# Designing a Minibinder Against a MarR Family Transcriptional Regulator

The target is a DNA-binding MarR family transcriptional regulator from Intrasporangiaceae.

Target sequence: MSPRAARTLAGAGTDVAPGTAELAASLRSEVHALAARLREPARAGGITPTRLSALAALAGAPEGLRAGDLAGRMGVTAPTTTRLVDVLVEEGWVRRDRDPDDARATRLTLTRHGHDTLEAVRHESATRLATDLERLGPEDREILARAVPLLHALLAD

Starting design, a 94-residue minibinder: SFASLSPEELEELREKMRRALERFFERKGGSRTIENNRELIDAGEVLEEVGVSEQDALRILDRLAGDDEDDFAPISFDDVLYVIFDDPDLDALQ

Modelled complex:
Amino acid sequence: MSPRAARTLAGAGTDVAPGTAELAASLRSEVHALAARLREPARAGGITPTRLSALAALAGAPEGLRAGDLAGRMGVTAPTTTRLVDVLVEEGWVRRDRDPDDARATRLTLTRHGHDTLEAVRHESATRLATDLERLGPEDREILARAVPLLHALLAD
Amino acid sequence: SFASLSPEELEELREKMRRALERFFERKGGSRTIENNRELIDAGEVLEEVGVSEQDALRILDRLAGDDEDDFAPISFDDVLYVIFDDPDLDALQ
Repeated sequence: MSPRAARTLAGAGTDVAPGTAELAASLRSEVHALAARLREPARAGGITPTRLSALAALAGAPEGLRAGDLAGRMGVTAPTTTRLVDVLVEEGWVRRDRDPDDARATRLTLTRHGHDTLEAVRHESATRLATDLERLGPEDREILARAVPLLHALLAD
Repeated sequence: SFASLSPEELEELREKMRRALERFFERKGGSRTIENNRELIDAGEVLEEVGVSEQDALRILDRLAGDDEDDFAPISFDDVLYVIFDDPDLDALQ
């Protein structure tokens, strides 16, 4: 980037250095595109982003979630989450159990079928990504391998 | 999401939504209404297939079904079109 272009970017934004702002924009764009690509196997299998998001949230909570906690992780209202859960239970992906700490409450967990479905989608997504990575040379794959822990560190914040 | 789209992109997406939902209601036959949670979730999935975000699809479903968990009032194609094209609250999401 030329010095003039760098000064222009800095003048348009916050105190973030011009090179950092450019990296952030590029990284956001590529991460968004990659995430969409990774969800393609789910869509091909009839599993929408909404269903996938619900299954992933429940998989991350093996003891189960109450409906409000699931809704919070999905960023949705409780009525919509309840209607979605009814469908997932009917299809055998999710199970309702009584909360062991409060008999008036229900915890939502994945059934074996729900777990297997999520694992199959994740495996296909990883396989497709691995195929894409094989198009890179070994040195470029090593650069990405070194980037993975950096991305993890950013999320640990 | 709807908020990140230009007016032209939003109009294109709304037309895709209309066409996909028209096919959805045609396939239902009978009363051509959404009558239960399964059909409601199916309609939301149709929206996601044409590129509506997860959050926006769920917001549309909430507007269609409301808060009443015990009773499900049938939802017509016209009801869905109103929410997608004419509901001022959906426009506020831009």

All structures and binding outcomes described here were computed; none was measured in an experiment.

## Asp62Ala

The first variant carried one mutation, Asp62Ala, in helix 3 of the binder. It was a poorer predicted binder than the starting design, which stayed on as the parent. In the parent, the Asp62 side chain hydrogen-bonded to target Thr77 and Thr80, including the backbone of Thr80, and packed against Thr77. Ala62 kept only slight contact with both threonines. Binder Glu48 also lost its packing on target Thr48. The likely reason for the drop is that alanine's side chain cannot form hydrogen bonds.

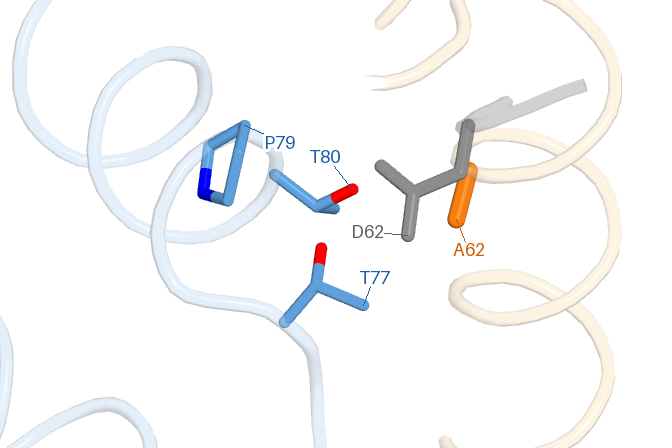
Close-up of Asp62Ala, with the old side chain in gray, the new one in orange and target residues Thr77, Pro79 and Thr80 in blue. Only one of the repeated predictions is pictured each time, with dashes for its possible hydrogen bonds; the text follows the consensus of the predictions, so the two can differ.

## Glu48Lys, Leu58Ile, Asp62Asn and Phe72Tyr

This variant combined Glu48Lys in helix 2, Leu58Ile and Asp62Asn in helix 3, and Phe72Tyr in a loop. The mutations together were expected to reduce affinity greatly, so the parent did not change. Glu48 had hydrogen-bonded to target Thr48 and Thr50 and packed along Thr48, Pro49 and Thr50, while its backbone hydrogen-bonded to target Arg43. Leu58 had packed on target Thr50 and Val76, Asp62 had held Thr77 and Thr80, and Phe72 had lain against Arg83. The model found no placement it trusted for the variant, so its new contacts cannot be read. Lysine's positive charge near target Arg43 may have contributed, but no single mutation can be blamed.

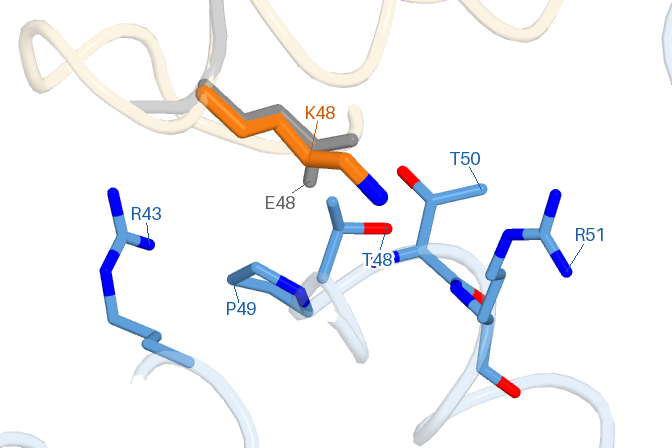
Close-up of Glu48Lys, with the variant laid onto the earlier design's pose, and target residues Arg43, Thr48, Pro49, Thr50 and Arg51.

## Glu45Pro, Glu49Lys, Asp62Lys and Glu69Tyr

Here Glu45Pro and Glu49Lys fell in helix 2, Asp62Lys in helix 3 and Glu69Tyr in a loop. By the model, this variant was far less likely to bind, and the parent was kept. Glu45 had formed a salt bridge with target Arg51 and packed on Thr48 and Arg51. Asp62 had supplied the hydrogen bonds to Thr77 and Thr80. Glu49 and Glu69 had made only light contact with the target. Once again the predicted pose was too uncertain to interpret. Proline tends to disrupt helices, which may have mattered at position 45, though the four effects cannot be separated.

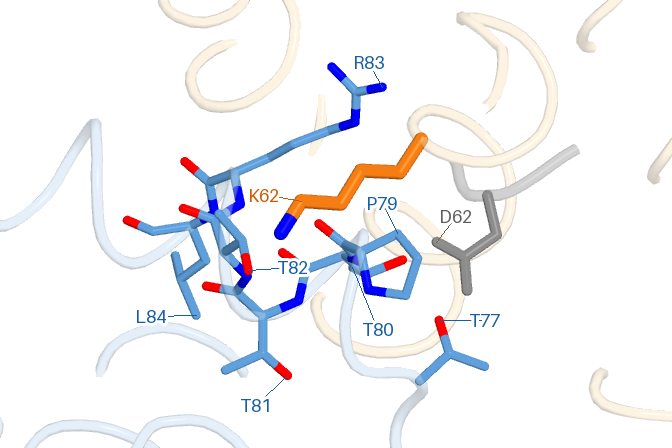
Close-up of Asp62Lys, with the variant laid onto the earlier design's pose, and target residues Thr77, Pro79, Thr80, Thr81, Thr82, Arg83 and Leu84.

## Asp62Tyr

Position 62 was next changed alone, to tyrosine. The modelled interaction became much weaker, and the parent stayed in place. The mutation replaced the small acid that had hydrogen-bonded to target Thr77 and Thr80, and the model no longer gave a dependable pose. Alanine at this position had cost less. Both results fit a site that needs aspartate's hydrogen bonds, with tyrosine's bulk a plausible extra burden.

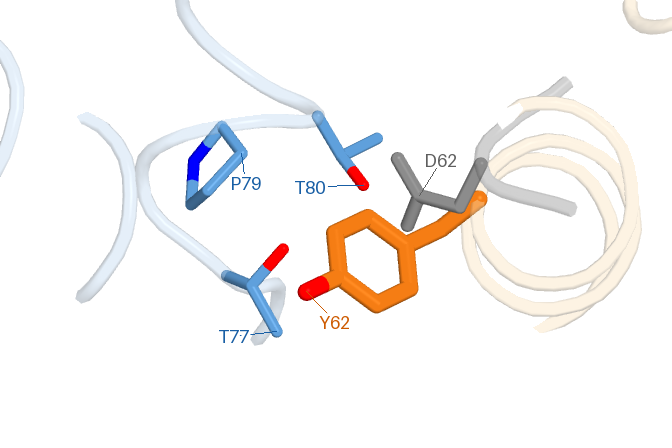
Close-up of Asp62Tyr, with target residues Thr77, Pro79 and Thr80.

## Leu40Phe, Glu54Arg, Gly66Pro and Phe72Ile

This variant joined Leu40Phe in helix 2, Glu54Arg in helix 3, and Gly66Pro and Phe72Ile in loops. It was a much poorer predicted binder, leaving the parent as before. Glu54 had hydrogen-bonded to target Ser53 and packed on Pro49 and Thr50, and Phe72 had packed on Arg83. Leu40 and Gly66 had touched the target only lightly. No reliable arrangement emerged for the new side chains. Proline is far more rigid than glycine, so Gly66Pro may have strained the loop, but the other three mutations remain equally open to suspicion.

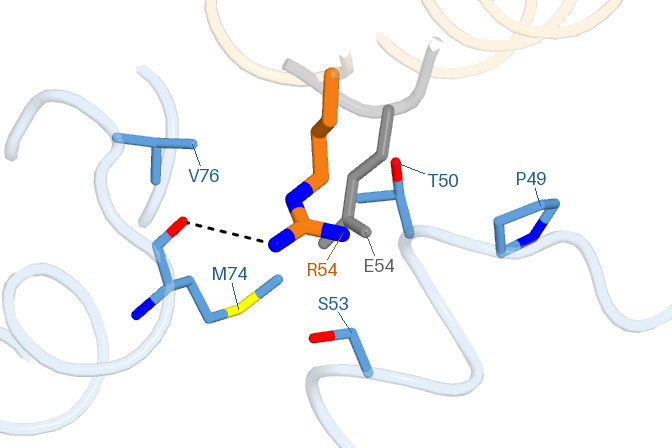
Close-up of Glu54Arg, with target residues Pro49, Thr50, Ser53, Met74 and Val76.

## Glu48Val, Glu49Leu, Leu58Trp and Glu69His

Two neighboring helix 2 mutations, Glu48Val and Glu49Leu, were combined with Leu58Trp in helix 3 and Glu69His in a loop. The set was expected to enhance affinity, and this variant became the new parent. Val48 gave up the hydrogen bonds of Glu48 but still packed on target Pro49. Leu49 packed on Arg43 and Pro49, where Glu49 had made little contact. Trp58 kept Thr50 and Val76 and added Thr80, while His69 packed on Thr82 and Arg83 and hydrogen-bonded to Asp86.

Elsewhere, binder Asp42 gained a salt bridge with target Arg51. Glu45 gained a hydrogen bond to Thr48 and packing on Pro49 but lost its packing on Arg51, and Glu54 no longer packed on Pro49. Nonpolar side chains beside Pro49 may have helped, though the four mutations were not tested separately.

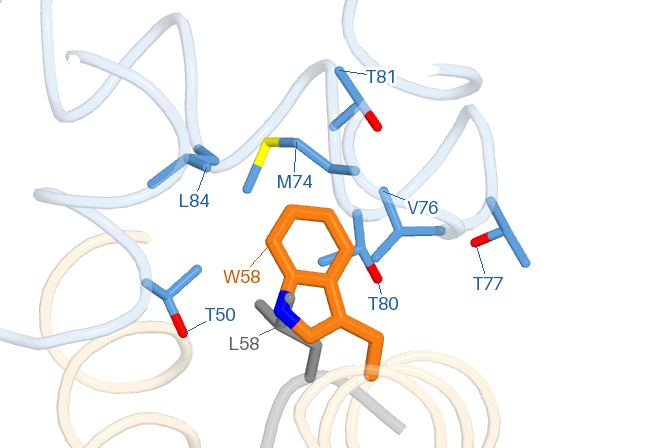
Close-up of Leu58Trp, with target residues Thr50, Met74, Val76, Thr77, Thr80, Thr81 and Leu84.

## Arg38Met, Trp58Gln, Asp62Ala and Ala65Glu

Built on the new parent, this variant carried Arg38Met in helix 2 and Trp58Gln, Asp62Ala and Ala65Glu in helix 3. Its predicted binding fell sharply, so the parent held. Arg38 had formed a salt bridge with target Glu91 and packed on Val87 and Glu91, despite lying near the like-charged Arg51. Trp58 had packed on Thr50, Val76 and Thr80, Asp62 had hydrogen-bonded to Thr77 and Thr80, and Ala65 had only brushed Arg83. The variant's own contacts could not be assigned with confidence. Methionine cannot replace arginine's salt bridge, which offers one possible reason among several.

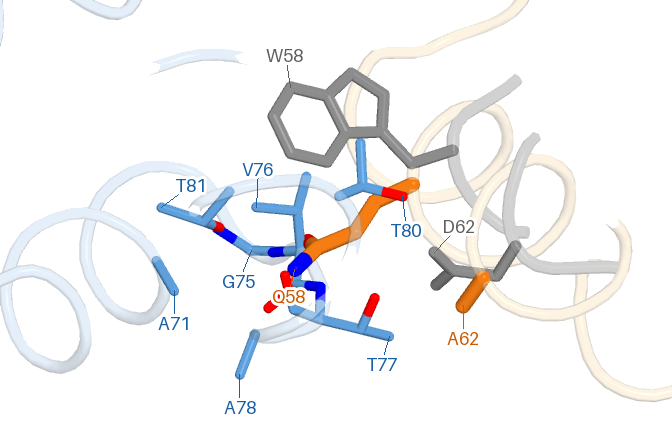
Close-up of Trp58Gln and Asp62Ala, with the variant laid onto the earlier design's pose, and target residues Ala71, Gly75, Val76, Thr77, Ala78, Thr80 and Thr81.

## Asn37Thr, Val48Ile, Glu54Ser and Asp67Ser

The mutations here were Asn37Thr and Val48Ile in helix 2, Glu54Ser in helix 3 and Asp67Ser in a loop. Taken together, they made binding much less likely, by the model, and the parent was retained. This time the contacts could be followed. Thr37 still packed on target Arg83 but lost the hydrogen bond made by Asn37. Ile48 packed on Pro49 just as Val48 had. Ser54 lost the hydrogen bond to Ser53 and kept only faint contact with Thr50 and Val76, and Ser67 no longer touched Arg83.

Glu45 also lost its packing on Pro49. Against these losses, binder Arg38 gained a salt bridge with target Glu90, and Asp62 gained one with Arg83. The missing polar contacts at 37 and 54 may explain part of the decline, but not clearly its size.

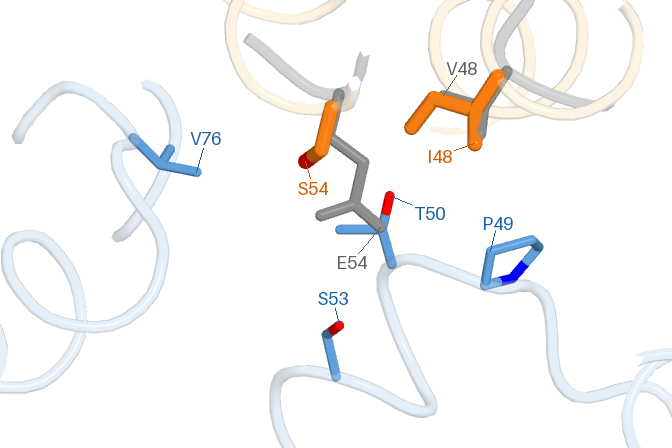
Close-up of Glu54Ser and Val48Ile, with target residues Pro49, Thr50, Ser53 and Val76.

## Arg38Glu, Ile41Val, Trp58Phe and Asp67Gln

Arg38Glu and Ile41Val changed helix 2, Trp58Phe changed helix 3 and Asp67Gln changed a loop. The variant was a far poorer predicted binder, and the parent remained. Arg38 had bridged to target Glu91; Glu38 instead sat near that same residue with a matching negative charge. Val41 kept the packing on Leu84 and Val87 and added Arg83. Phe58 retained Thr50 and Thr80 but lost Val76, and Gln67 touched only Pro79. Asp62 gained a salt bridge with Arg83. Repulsion between Glu38 and Glu91 is a reasonable suspect, though the mutations were not separated.

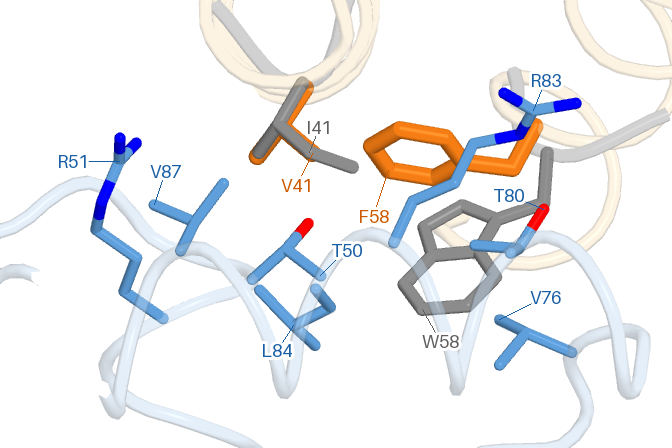
Close-up of Ile41Val and Trp58Phe, with target residues Thr50, Arg51, Val76, Thr80, Arg83, Leu84 and Val87.

## Arg38Phe, Glu54Ile, Asp62Ser and His69Tyr

This combination placed Arg38Phe in helix 2, Glu54Ile and Asp62Ser in helix 3, and His69Tyr in a loop. It was expected to reduce affinity by a wide margin, so the parent was unchanged. The mutations replaced the Arg38 salt bridge to target Glu91, the Glu54 hydrogen bond to Ser53, the Asp62 hydrogen bonds to Thr77 and Thr80, and the His69 hydrogen bond to Asp86. The resulting pose was not trustworthy enough to show what took their place. Loss of charge at 38 and 54 may have hurt, but the individual shares are unknown.

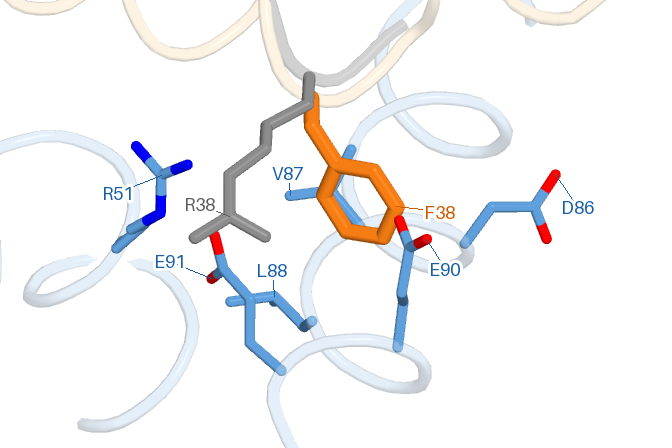
Close-up of Arg38Phe, with the variant laid onto the earlier design's pose, and target residues Arg51, Asp86, Val87, Leu88, Glu90 and Glu91.

## Glu45Lys

A single helix 2 mutation, Glu45Lys, came next. The modelled interaction weakened greatly, and the parent kept its place. Glu45 had formed a salt bridge with target Arg51, hydrogen-bonded to Thr48 and Thr50 and to the backbone of Thr50 and Arg51, and packed along Thr48, Pro49 and Thr50. With lysine there, the model lost its confident placement. The probable cause is charge: lysine would repel Arg51, where glutamate attracted it.

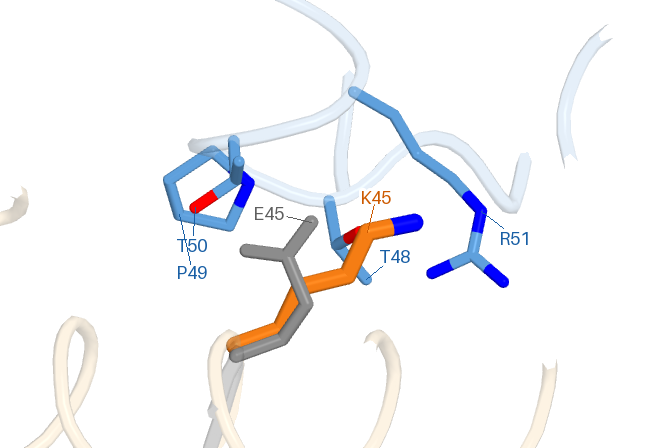
Close-up of Glu45Lys, with the variant laid onto the earlier design's pose, and target residues Thr48, Pro49, Thr50 and Arg51.

## Trp58Thr

Helix 3 was then altered at one position, Trp58Thr. This variant was a better predicted binder and replaced its predecessor as the parent. Trp58 had packed on target Thr50, Val76 and Thr80. Thr58 gave up Thr50, kept the other two, and gained a hydrogen bond from its backbone to Thr80. The smaller side chain may simply have fitted more easily, but the contacts alone do not settle the matter.

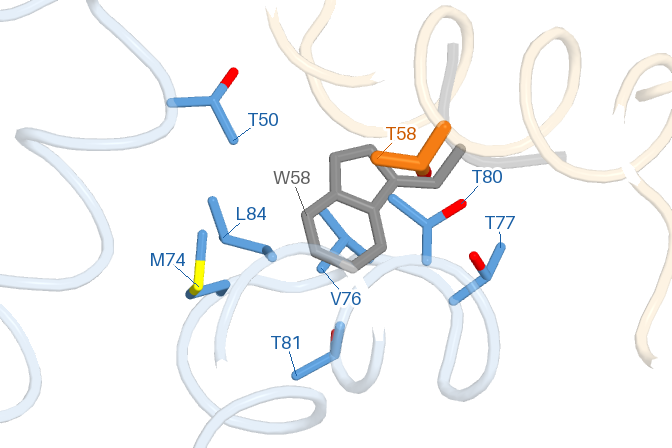
Close-up of Trp58Thr, with target residues Thr50, Met74, Val76, Thr77, Thr80, Thr81 and Leu84.

## Asn37Glu

Asn37Glu, in helix 2, was tested alone. By the model, the variant was much less likely to bind, and the parent stood. Asn37 had hydrogen-bonded to and packed on target Arg83. Glutamate might have been expected to suit that positive charge, yet no confident pose was predicted. The known contacts do not explain this. Nearby target Asp86, which Asn37 had contacted in the starting design, may disfavor a second negative charge.

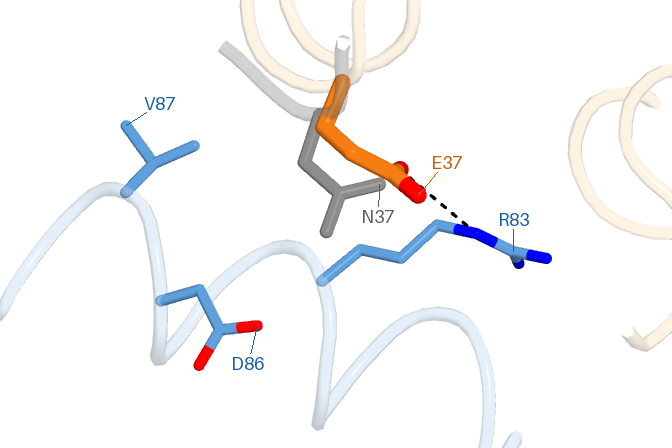
Close-up of Asn37Glu, with target residues Arg83, Asp86 and Val87.

## Ile41Leu, Leu49Glu, Val50Ala and His69Glu

Three of these mutations, Ile41Leu, Leu49Glu and Val50Ala, lay in helix 2, and His69Glu lay in a loop. Together they produced a much poorer predicted binder, and the parent was not replaced. Ile41 had packed on target Arg83, Leu84 and Val87, Leu49 on Pro41 and Pro49, and His69 on Thr82; Val50 had no steady contact. The new interface could not be modelled with confidence. Exchanging nonpolar Leu49 for a charged residue beside prolines may have been costly. However, the starting design had glutamate at both 49 and 69 and still gave a confident pose, so neither residue is ruled out in itself.

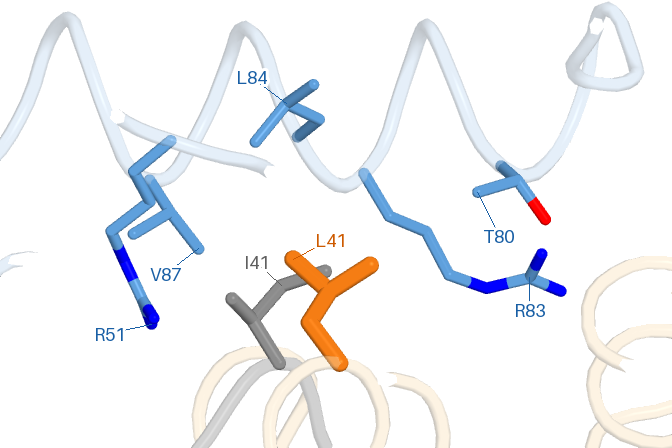
Close-up of Ile41Leu, with target residues Arg51, Thr80, Arg83, Leu84 and Val87.

## Glu45Leu

Position 45 was changed once more, by Glu45Leu alone. The variant was expected to bind far more weakly, leaving the parent in place. Leucine is similar in size to glutamate but can neither pair with target Arg51 nor hydrogen-bond through its side chain to Thr48 and Thr50. No dependable pose was found. Together with the lysine result, this suggests that the acidic group itself matters here.

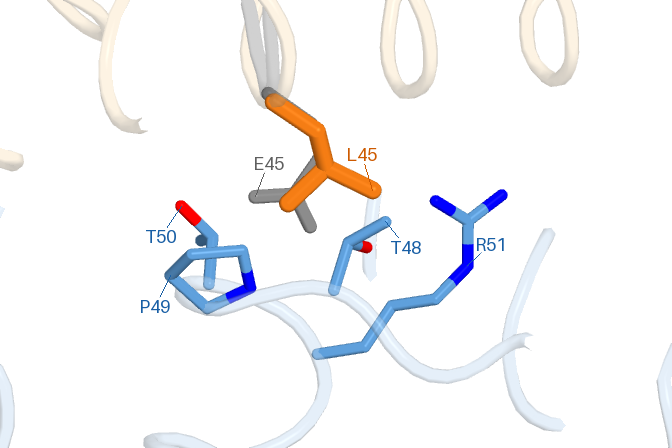
Close-up of Glu45Leu, with the variant laid onto the earlier design's pose, and target residues Thr48, Pro49, Thr50 and Arg51.

## The best design

The best predicted binder was the parent established by Trp58Thr. It differed from the starting design by Glu48Val, Glu49Leu, Leu58Thr and Glu69His, and was predicted to bind far better.

Final design: SFASLSPEELEELREKMRRALERFFERKGGSRTIENNRELIDAGEVLVLVGVSEQDATRILDRLAGDDHDDFAPISFDDVLYVIFDDPDLDALQ

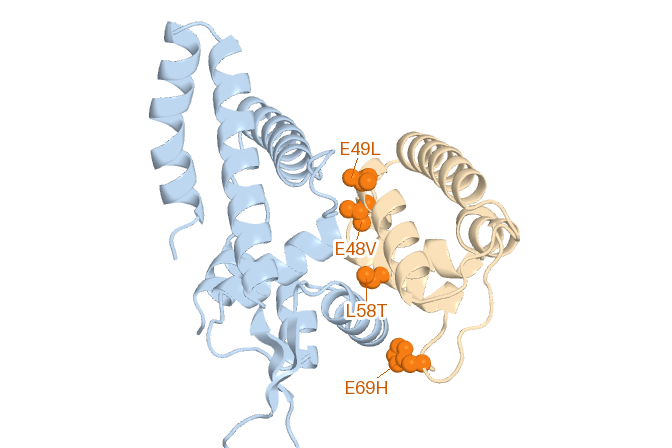
The whole final complex, with the target in pale blue, the binder in pale orange and the side chains that differ from the start shown as orange spheres.

## What this target wants from a binder

The predictions favor an acid at binder position 45, facing target Arg51, Thr48 and Thr50. Lysine and leucine each failed there alone, so both reversing and removing the charge should be avoided. Aspartate is similarly favored at 62, where it hydrogen-bonds to Thr77 and Thr80: alanine alone was worse, and tyrosine alone far worse.

Asparagine suits position 37, beside Arg83; glutamate alone did badly, despite its apparently suitable charge. At 58, threonine was preferred to tryptophan, so more packing was not automatically better.

The remaining lessons are less certain, because the mutations came in groups. Valine at 48 and leucine at 49 pack near Pro49 and belonged to an improving set. Arginine at 38 pairs with Glu90 and Glu91, and every variant that replaced it did much worse. Isoleucine at 41, packed on Arg83, Leu84 and Val87, and glutamate at 54, hydrogen-bonded to Ser53, are also best kept until tested alone. Finally, the backbone at 65, 66 and 68 hydrogen-bonds to Arg83, which argues for caution in reshaping that loop.